The binder covers a patch of the target made up of a helix near the C-terminus, the turn between two strands, and a proline-rich loop. The target is a HotDog ACOT-type domain-containing protein from Bacteroidota, and the binder is a helical minibinder of 91 residues. All structures and binding changes described here are computed, not measured.

Target sequence: MLMKKLQSRTPSQSETIKTEVVCPNDTNPMGILQGGRLVEWMDIAAAVCAQTHAGKICVTASIDEVAFRHPAKIGDILIINARITRAFSSSMEVLVDAFAKKVTGTTKILISEAYFTFVALDDMGHPAPVIPVKPVTAQQKKDYEEAIIRKSVKAKRR

Starting binder: HEELSKSEKKEYEQFLIALYDLLDDIERKIFNKDLTDEEKEKFIDALEEILKKYPQYKSEARAIIEELYKEYGGLDPSISRFFERLLEILQ

Co-folded model of the target and the binder:
């Protein structure tokens, strides 16, 4: 039986939003959200995004430099967006950004962003094929092309 | 150096995008064991078009293909021979 050979998904089809409230146990002694906890939440959102795209269990292969632009404090609401920029043969790049807002406020402020790389796995734990991403909007097409540049820079550093 | 710089960087990035788009397709076919002789010919034609447009990046294209050969060349003789043909084109 011939299976479908040309199948793709848009970034919007796997885009993931995770929300969190910064609690005291998430913070350092000054009441500022710990960077490691924030990265953990970002990684979880990215993993959901990658697994939704791939339809397979995925694992984090790498995390690029994480920009910490603004602190988040006890009581802040975090809004974390994860979206695929590009899928490769068995891996995916996921852009994750995190915003914070006050409970009583309406303005959200970008506090962090990073690019995550995930690898899809088969039932045996080996890399598995991933369907392509089809960018639709101008921003998605730009993200798609730029993922190549980031990949090529990382390859040269090795 | 930066004087080499915005124009050359843009052209290099356009080369990388074209090449990696082409390589992404072939890697998927290799990984899925779905690479036909027709697809090999189409890939070679597309690679030669990239080299015509960006002849200054031929050695860079070769380096990238060599890395793929390390990844995939041991899978079977047909794939190994395909990569050897690509590297001959890139000499």
């Amino acid at each position: 039986m011939l299976m479908k050979k040309l199948q793709s998904r848009t970034p919007s089809q796997s885009e993931t939003i995770k929300t969190e409230v910064v609690c005291p146990n998430d913070t350092n002694p000054m009441g500022i959200l710990q960077g490691g906890r924030l990265v953990e939440w970002m990684d979880i959102a990215a993993a959901v995004c990658a697994q939704t795209h791939a339809g397979k269990i995925c694992v984090t292969a790498s995390i690029d430099e994480v920009a910490f632009r603004h602190p988040a404090k006890i009581g802040d609401i975090l809004i974390i967006n994860a979206r695929i920029t590009r899928a490769f043969s068995s891996s995916m790049e996921v852009l994750v950004d995190a915003f914070a807002k006050k409970v009583t406020g309406t303005t959200k402020i970008l506090i962090s962003e990073a690019y995550f790389t995930f690898v899809a796995l088969d039932d045996m734990g080996h890399p598995a094929p991933v369907i392509p991403v089809k960018p639709v909007t101008a921003q998605q097409k730009k993200d798609y092309e730029e993922a190549i540049i980031r990949k090529s820079v990382k390859a040269k550093r090795r | 150096h930066e004087e080499l710089s915005k124009s050359e960087k843009k052209e290099y990035e356009q080369f990388l995008i074209a090449l990696y788009d082409l390589l992404d397709d072939i890697e998927r076919k290799i990984f899925n064991k779905d690479l036909t002789d027709e697809e090999k010919e189409k890939f070679i034609d597309a690679l030669e078009e990239i080299l015509k447009k960006y002849p200054q990046y031929k050695s860079e294209a070769r380096a990238i293909i060599e890395e793929l050969y390390k990844e995939y060349g041991g899978l079977d003789p047909s794939i190994s021979r395909f990569f050897e043909r690509l590297l001959e084109i890139l000499q």

At the start, the binder's first helix spans the patch. Its Tyr12, Glu13, Leu16, Ile17 and Tyr20 face the target's helix, Asp21 and Asp24 pair with the target's Arg86, and Arg28 and Phe31 reach the turn and loop. Each trial makes replacements in the template, meaning the best binder so far, and is judged against it.

The first trial is Y20E+R28E+E60N. The binder's Tyr20 rests against the target's Ile148 and Ser152, and its Glu60 forms a salt bridge with the target's Lys156. Its Arg28 hydrogen-bonds to the target's backbone at Ala87, Phe88 and Val130. The variant is predicted to bind much less tightly than the template. It has no reliable placement, so its contacts cannot be read. Glutamate cannot donate hydrogen bonds as arginine does, but the loss of the ring or the salt bridge may also matter.

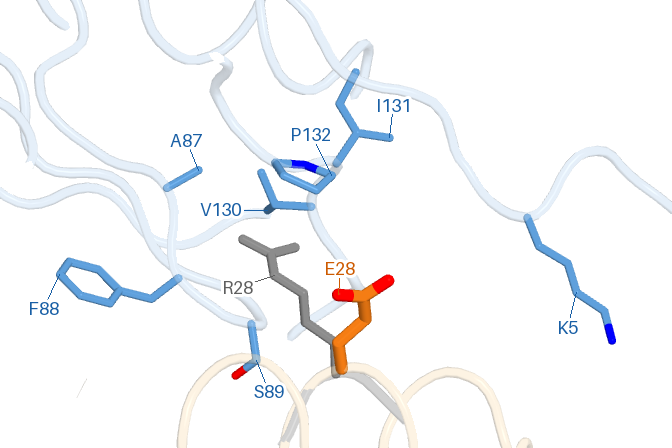
R28E is overlaid on the template's pose near the target's Ala87, Phe88 and Val130, with the old side chain gray, the new one orange and target residues blue. Dashes in these pictures mark polar contacts in a single prediction; the description keeps to bonds found in a majority of the models.

Y20V+R28W+F31E+E60Q changes the same positions along with the binder's Phe31, which lies on the target's Pro127, Ala128 and Pro129. Placed in the template, this set shifts predicted binding very unfavorably, and the binder's position becomes uncertain. Tryptophan is unlikely to reproduce arginine's backbone bonds, and a carboxylate is a poor partner for proline rings.

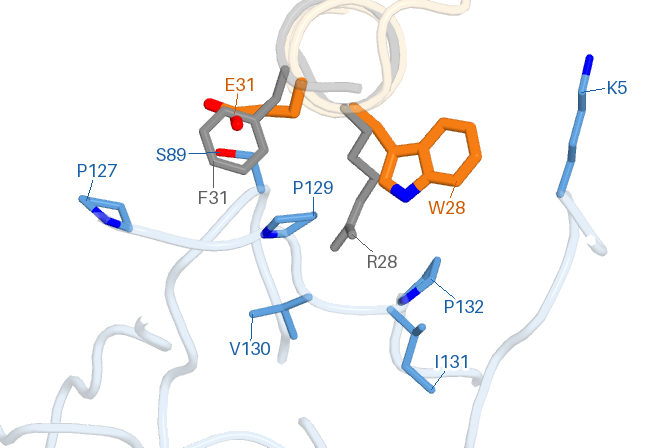
R28W and F31E are overlaid on the template's pose beside the target's Ser89, Pro127, Pro129 and Val130.

R28D+F31L+N32E alters the binder's Arg28 and Phe31 at the turn and loop, together with its Asn32, which only grazes the target's Pro129. The computation predicts much weaker binding. No clear arrangement emerges. Short, acidic aspartate would probably be repelled by the backbone oxygens that suit arginine, although its effect is not isolated.

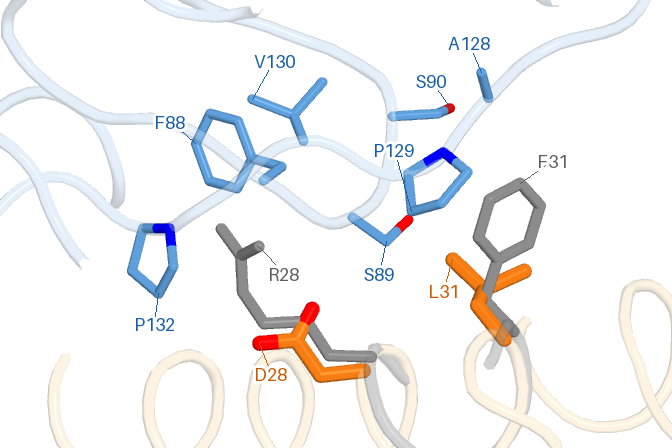
R28D and F31L are overlaid on the template's pose near the target's Phe88, Ser89, Pro129 and Val130.

In E13Q+D24I+F31P, the binder's original Glu13 touches the target's Ile149, Asp24 pairs with the target's Arg86, and Phe31 covers the loop. The expectation is that these replacements greatly weaken binding. The complex cannot be modelled with confidence. Isoleucine cannot form a salt bridge, and proline, which lacks an amide hydrogen, may distort the binder's helix.

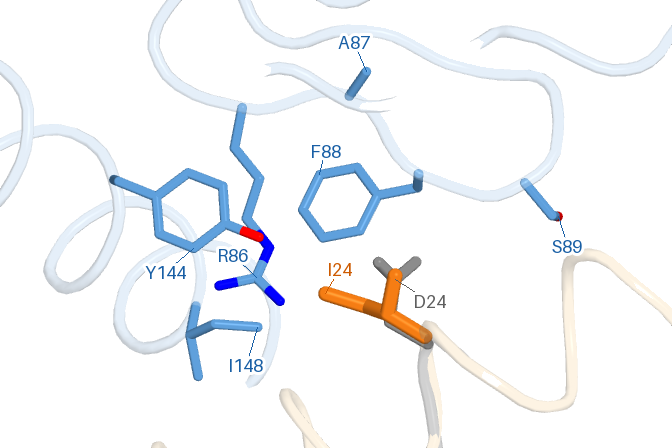
D24I is overlaid on the template's pose near the target's Arg86, Phe88 and Ser89.

R28D+F31I+E60Y replaces the binder's Arg28 and Phe31, which hold the turn and loop, and its Glu60, the partner of the target's Lys156. The complex with this variant is predicted to be far weaker than with the template, and its geometry is unresolved. Removing polar links from both ends of the interface is a plausible cause.

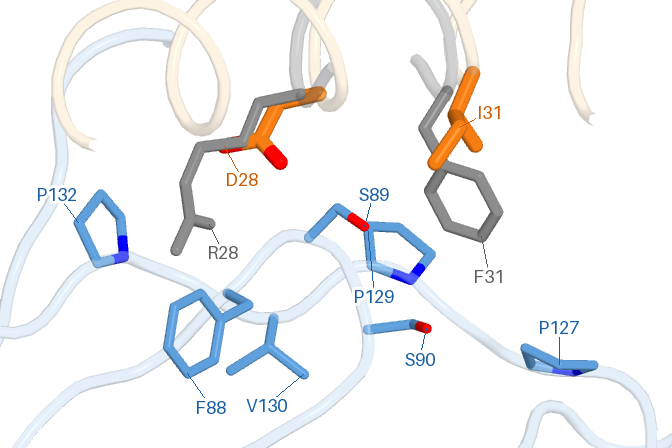
R28D and F31I are overlaid on the template's pose beside the target's Ser89, Pro127, Pro129 and Val130.

E13I is tried alone, at the binder position that touches the target's Ile149. In this template it shifts predicted binding unfavorably. The variant finds no dependable placement. Isoleucine would seem a natural neighbor for another isoleucine, and the contacts do not explain the result.

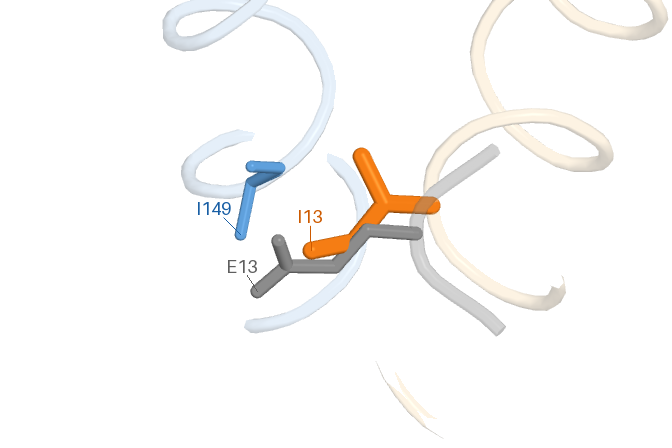
E13I is shown with the target's Ile149.

E13F+L16W+F31I+Y72H changes the binder's Glu13 and Leu16, both against the target's Ile149, as well as Phe31 on the loop and Tyr72, which brushes the target's Ser89. Binding is predicted to weaken greatly, and how the chains meet is left unclear. Large rings one helical turn apart may crowd the target's helix, though the other replacements could contribute.

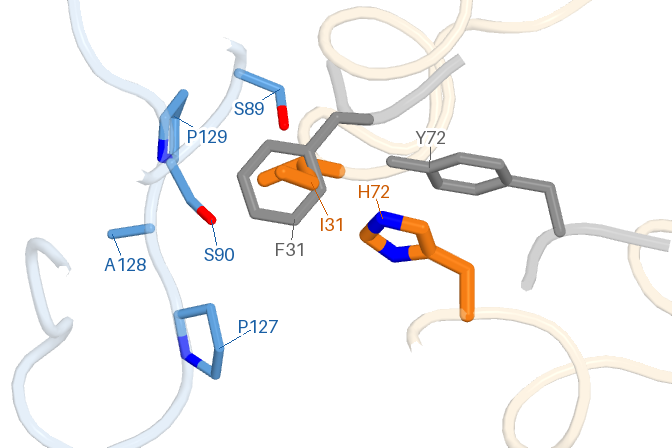
F31I and Y72H are shown near the target's Ser89, Ser90, Pro127 and Pro129.

Y72F removes only the hydroxyl of the binder's Tyr72, which makes glancing contact with the target's Ser89. This replacement is expected to strengthen binding, and the variant becomes the template. Phe72 has no lasting contact with the target. However, the binder's Glu27 now hydrogen-bonds to the target's Ser89, and Phe31 also reaches that serine. Meanwhile the binder's Arg28 no longer leans on the target's Phe88, nor Phe31 on the target's Ala128. The benefit appears indirect, perhaps a resettling of neighbors around the turn in this particular template.

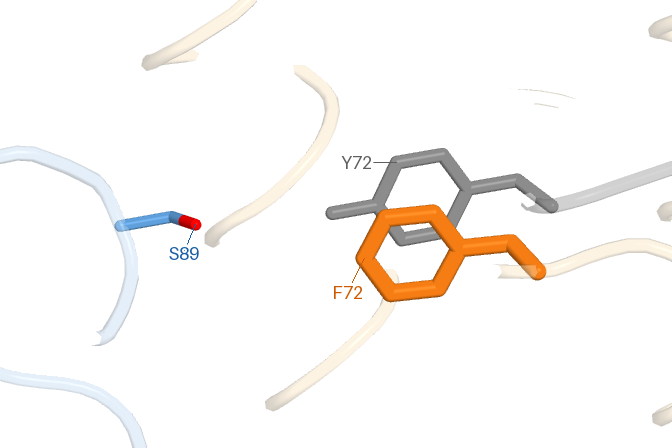
Y72F is shown with the target's Ser89.

D24E+R28M+F31L acts on the same region. The binder's Asp24 meets the target's Arg86 and Phe88, Arg28 retains its backbone bonds, and Phe31 spans the target's Ser89, Ser90, Pro127 and Pro129. The variant is predicted to bind far less tightly than the template. It adopts no convincing orientation. Methionine offers much of arginine's length without its hydrogen-bond donors, which hints that length alone is insufficient, although the accompanying replacements cloud the comparison.

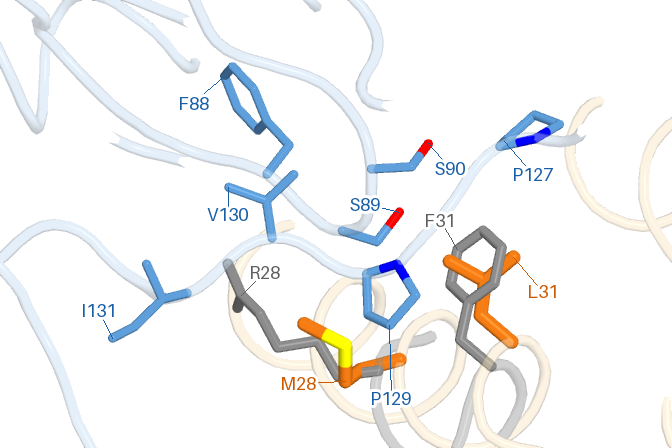
R28M and F31L are shown near the target's Phe88, Ser89, Pro129 and Val130.

Y12F+E13S+F31Y changes the binder's Tyr12, which hydrogen-bonds to the target's Lys156, along with Glu13 beside the target's Ile149 and Phe31 on the loop. Introduced into the template, it causes a large unfavorable shift in predicted binding, with no trustworthy structure for the complex. Phenylalanine cannot keep the bond to lysine, and the hydroxyl added at position 31 may be hard to accommodate.

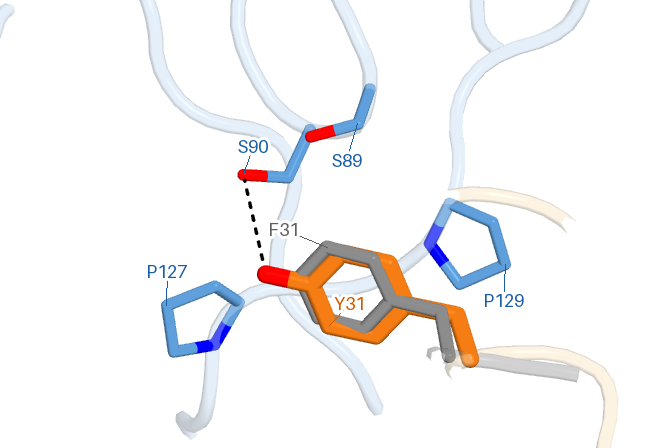
F31Y is shown with the target's Ser89, Ser90, Pro127 and Pro129.

In I17N+F31M+L90V, the binder's original Ile17 lies against the target's Glu145 and Ile148, Phe31 covers the turn and loop, and Leu90 makes no persistent contact. The computation predicts stronger binding, and all three replacements enter the template. Asn17 keeps the isoleucine's neighbors and adds hydrogen bonds to the target's Arg86 and the backbone of its Glu145. Met31 fits against the target's Ser89, Ser90 and Pro129, while Val90 stays out of the interface. The binder's Asp24 loses its salt bridge, and its Glu13 comes close to the like charge of the target's Glu145. An amide suited to a partly polar site and a flexible methionine may together outweigh these costs.

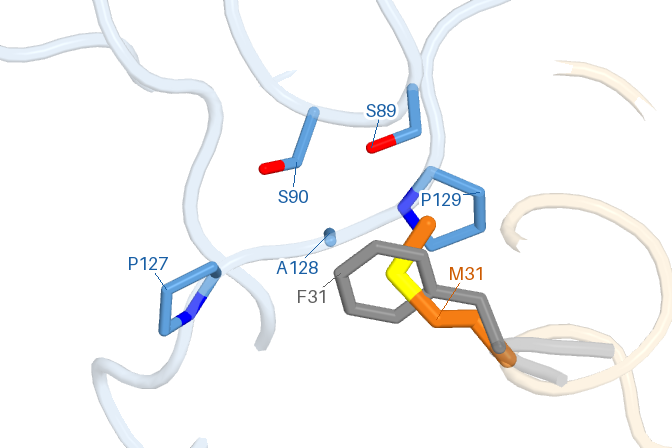
F31M is shown with the target's Ser89, Ser90 and Pro127 to Pro129.

E67S+L68S+Y69K replaces consecutive residues of the binder's third helix, none in regular contact with the target. These replacements are expected to strengthen binding, and they are carried forward. The binder shifts on the target, and Ser67 touches the target's Ala155, while Ser68 and Lys69 remain uninvolved. The binder's Leu16 gains contact with the target's Ile149 and Ser152, and Tyr20 with Ser152. Its Glu13 and Asn17 lose contacts with the target's Glu145. Smaller side chains may let the binder seat better along the target's helix.

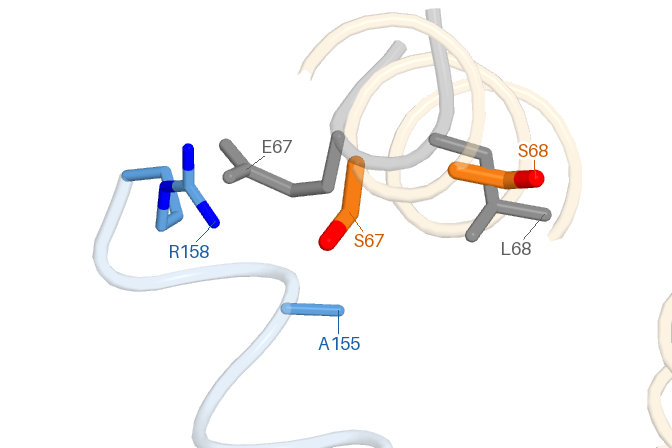
E67S and L68S are shown near the target's Ala155 and Arg158, with the old binder overlaid on the new pose.

Y20H+R28G+M31F+F72P reaches across the interface. The binder's Tyr20 lies on the target's Ile148, Lys151 and Ser152, and Arg28 bonds to the backbone of the target's Val130. Met31 covers the turn and loop, which Phe72 only skims. The complex is predicted to be much weaker than with the template, and no well-defined placement is found. Glycine removes the arginine's backbone bond, and both glycine and proline may destabilize the binder's helices.

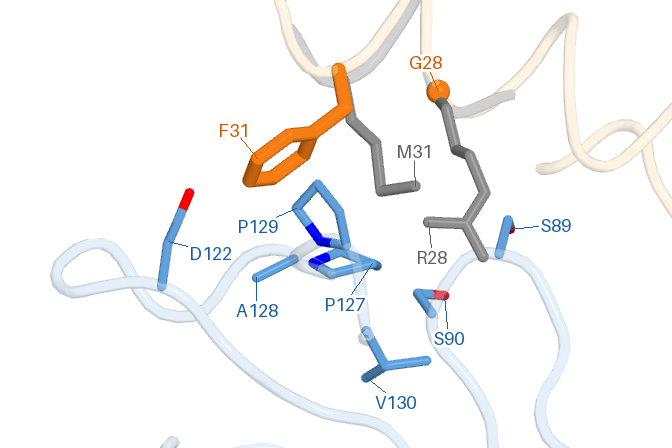
M31F and R28G are overlaid on the template's pose near the target's Ser89, Pro127, Pro129 and Val130.

E13I+D25K+K40M+P77R changes the binder's Glu13, still touching the target's Ile149, and its Asp25, Lys40 and Pro77, which have no sustained target contact. Placed in the template, the set shifts predicted binding favorably and is retained. Ile13 touches the target's Glu145 as well as Ile149, and the other new residues stay clear of the target. The binder's Asp24 loses contact with the target's Phe88. Removing an acid near the target's Glu145 could help, but E13I alone weakened predicted binding in the starting design. Any benefit from it probably depends on the shifted pose or on the other replacements.

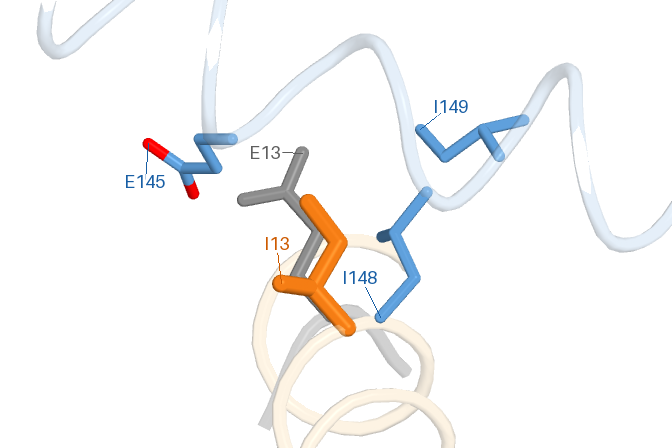
E13I is shown with the target's Glu145, Ile148 and Ile149.

In L16F+M31F+I64L, the binder's original Leu16 sits against the target's Ile148, Ile149 and Ser152, Met31 spans the turn and loop, and Ile64 lightly touches the target's Ser152 and Ala155. The computation predicts much weaker binding. Phe16 loses the target's Ile149, Phe31 keeps the methionine's partners, and Leu64 rests on the target's Ala155. The binder's Tyr12 picks up the target's Ile149, and Tyr20 trades the target's Ser152 for Phe88. Both Asp24 and Arg28 of the binder stop pressing against the target's Ser89. The rigid rings may disturb the seating of the first helix, though these modest changes do not fully explain so large a loss.

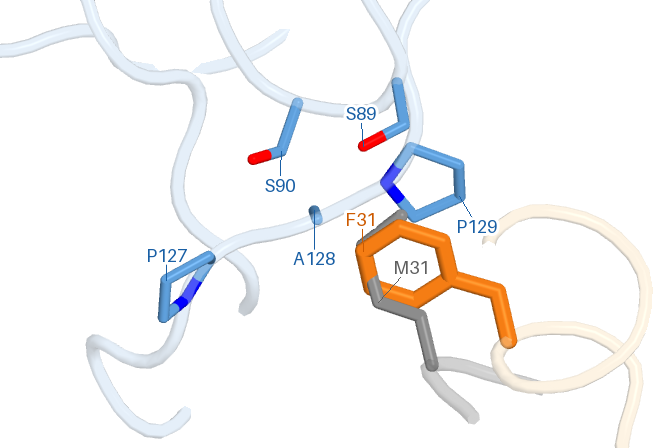
M31F is shown with the target's Ser89, Ser90 and Pro127 to Pro129.

F72Y restores the hydroxyl on the binder's Phe72, which now rests on the target's Pro127. It is expected to leave binding about unchanged, so the template keeps phenylalanine. Tyr72 hydrogen-bonds to the target's Ser89 and Ser90, but these bonds may only repay the cost of taking the hydroxyl out of water. The earlier preference for phenylalanine seems to depend on the surrounding design.

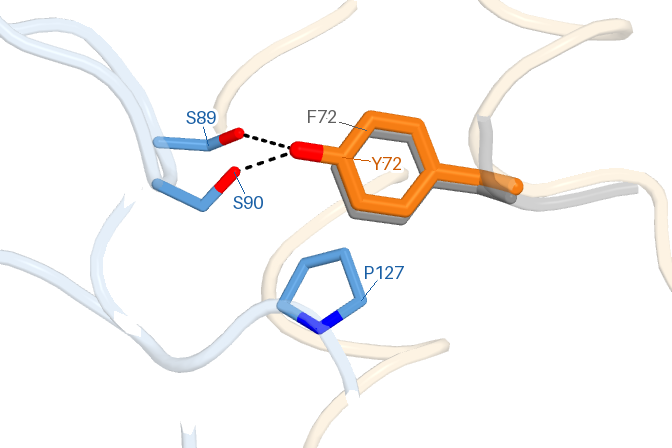
F72Y is shown with the target's Ser89, Ser90 and Pro127.

The best design overall carries Y72F, I17N+F31M+L90V, E67S+L68S+Y69K and E13I+D25K+K40M+P77R. It is predicted to bind far better than the starting binder, and its interface is modelled with confidence.

Final binder: HEELSKSEKKEYIQFLNALYDLLDKIERKIMNKDLTDEEMEKFIDALEEILKKYPQYKSEARAIIESSKKEFGGLDRSISRFFERLLEIVQ

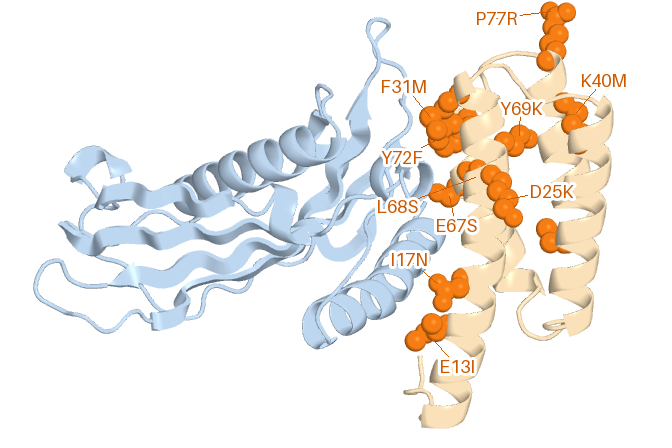
The final complex shows the target in pale blue and the binder in pale orange, with side chains that differ from the start as orange spheres.

Against the target's helix, the predictions favor a binder with Leu16 and Tyr20 over the target's Ile148, Ile149 and Ser152. Around them, the binder's Asn17 hydrogen-bonds to the target's Arg86, Tyr12 to Ser152, and acidic Glu60 pairs with Lys156. A small residue at binder position 67 fits beside the target's Ala155, while isoleucine at 13 is favored only in the later context.

At the turn and loop, the predictions favor a long hydrogen-bond donor, the binder's Arg28, reaching the backbone of the target's Val130. Every variant lacking it has much weaker predicted binding, although it is never replaced alone. The binder's Asp24 and Glu27 supply hydrogen bonds at the target's Ser89, flexible, nonpolar Met31 covers the prolines, and either phenylalanine or tyrosine serves at 72. The predictions argue against acids at binder positions 20, 28 and 31, bulky rings at 16, and proline or glycine in the contacting helices. Because these were all tried in combinations, they are cautions about the sets more than verdicts on single residues.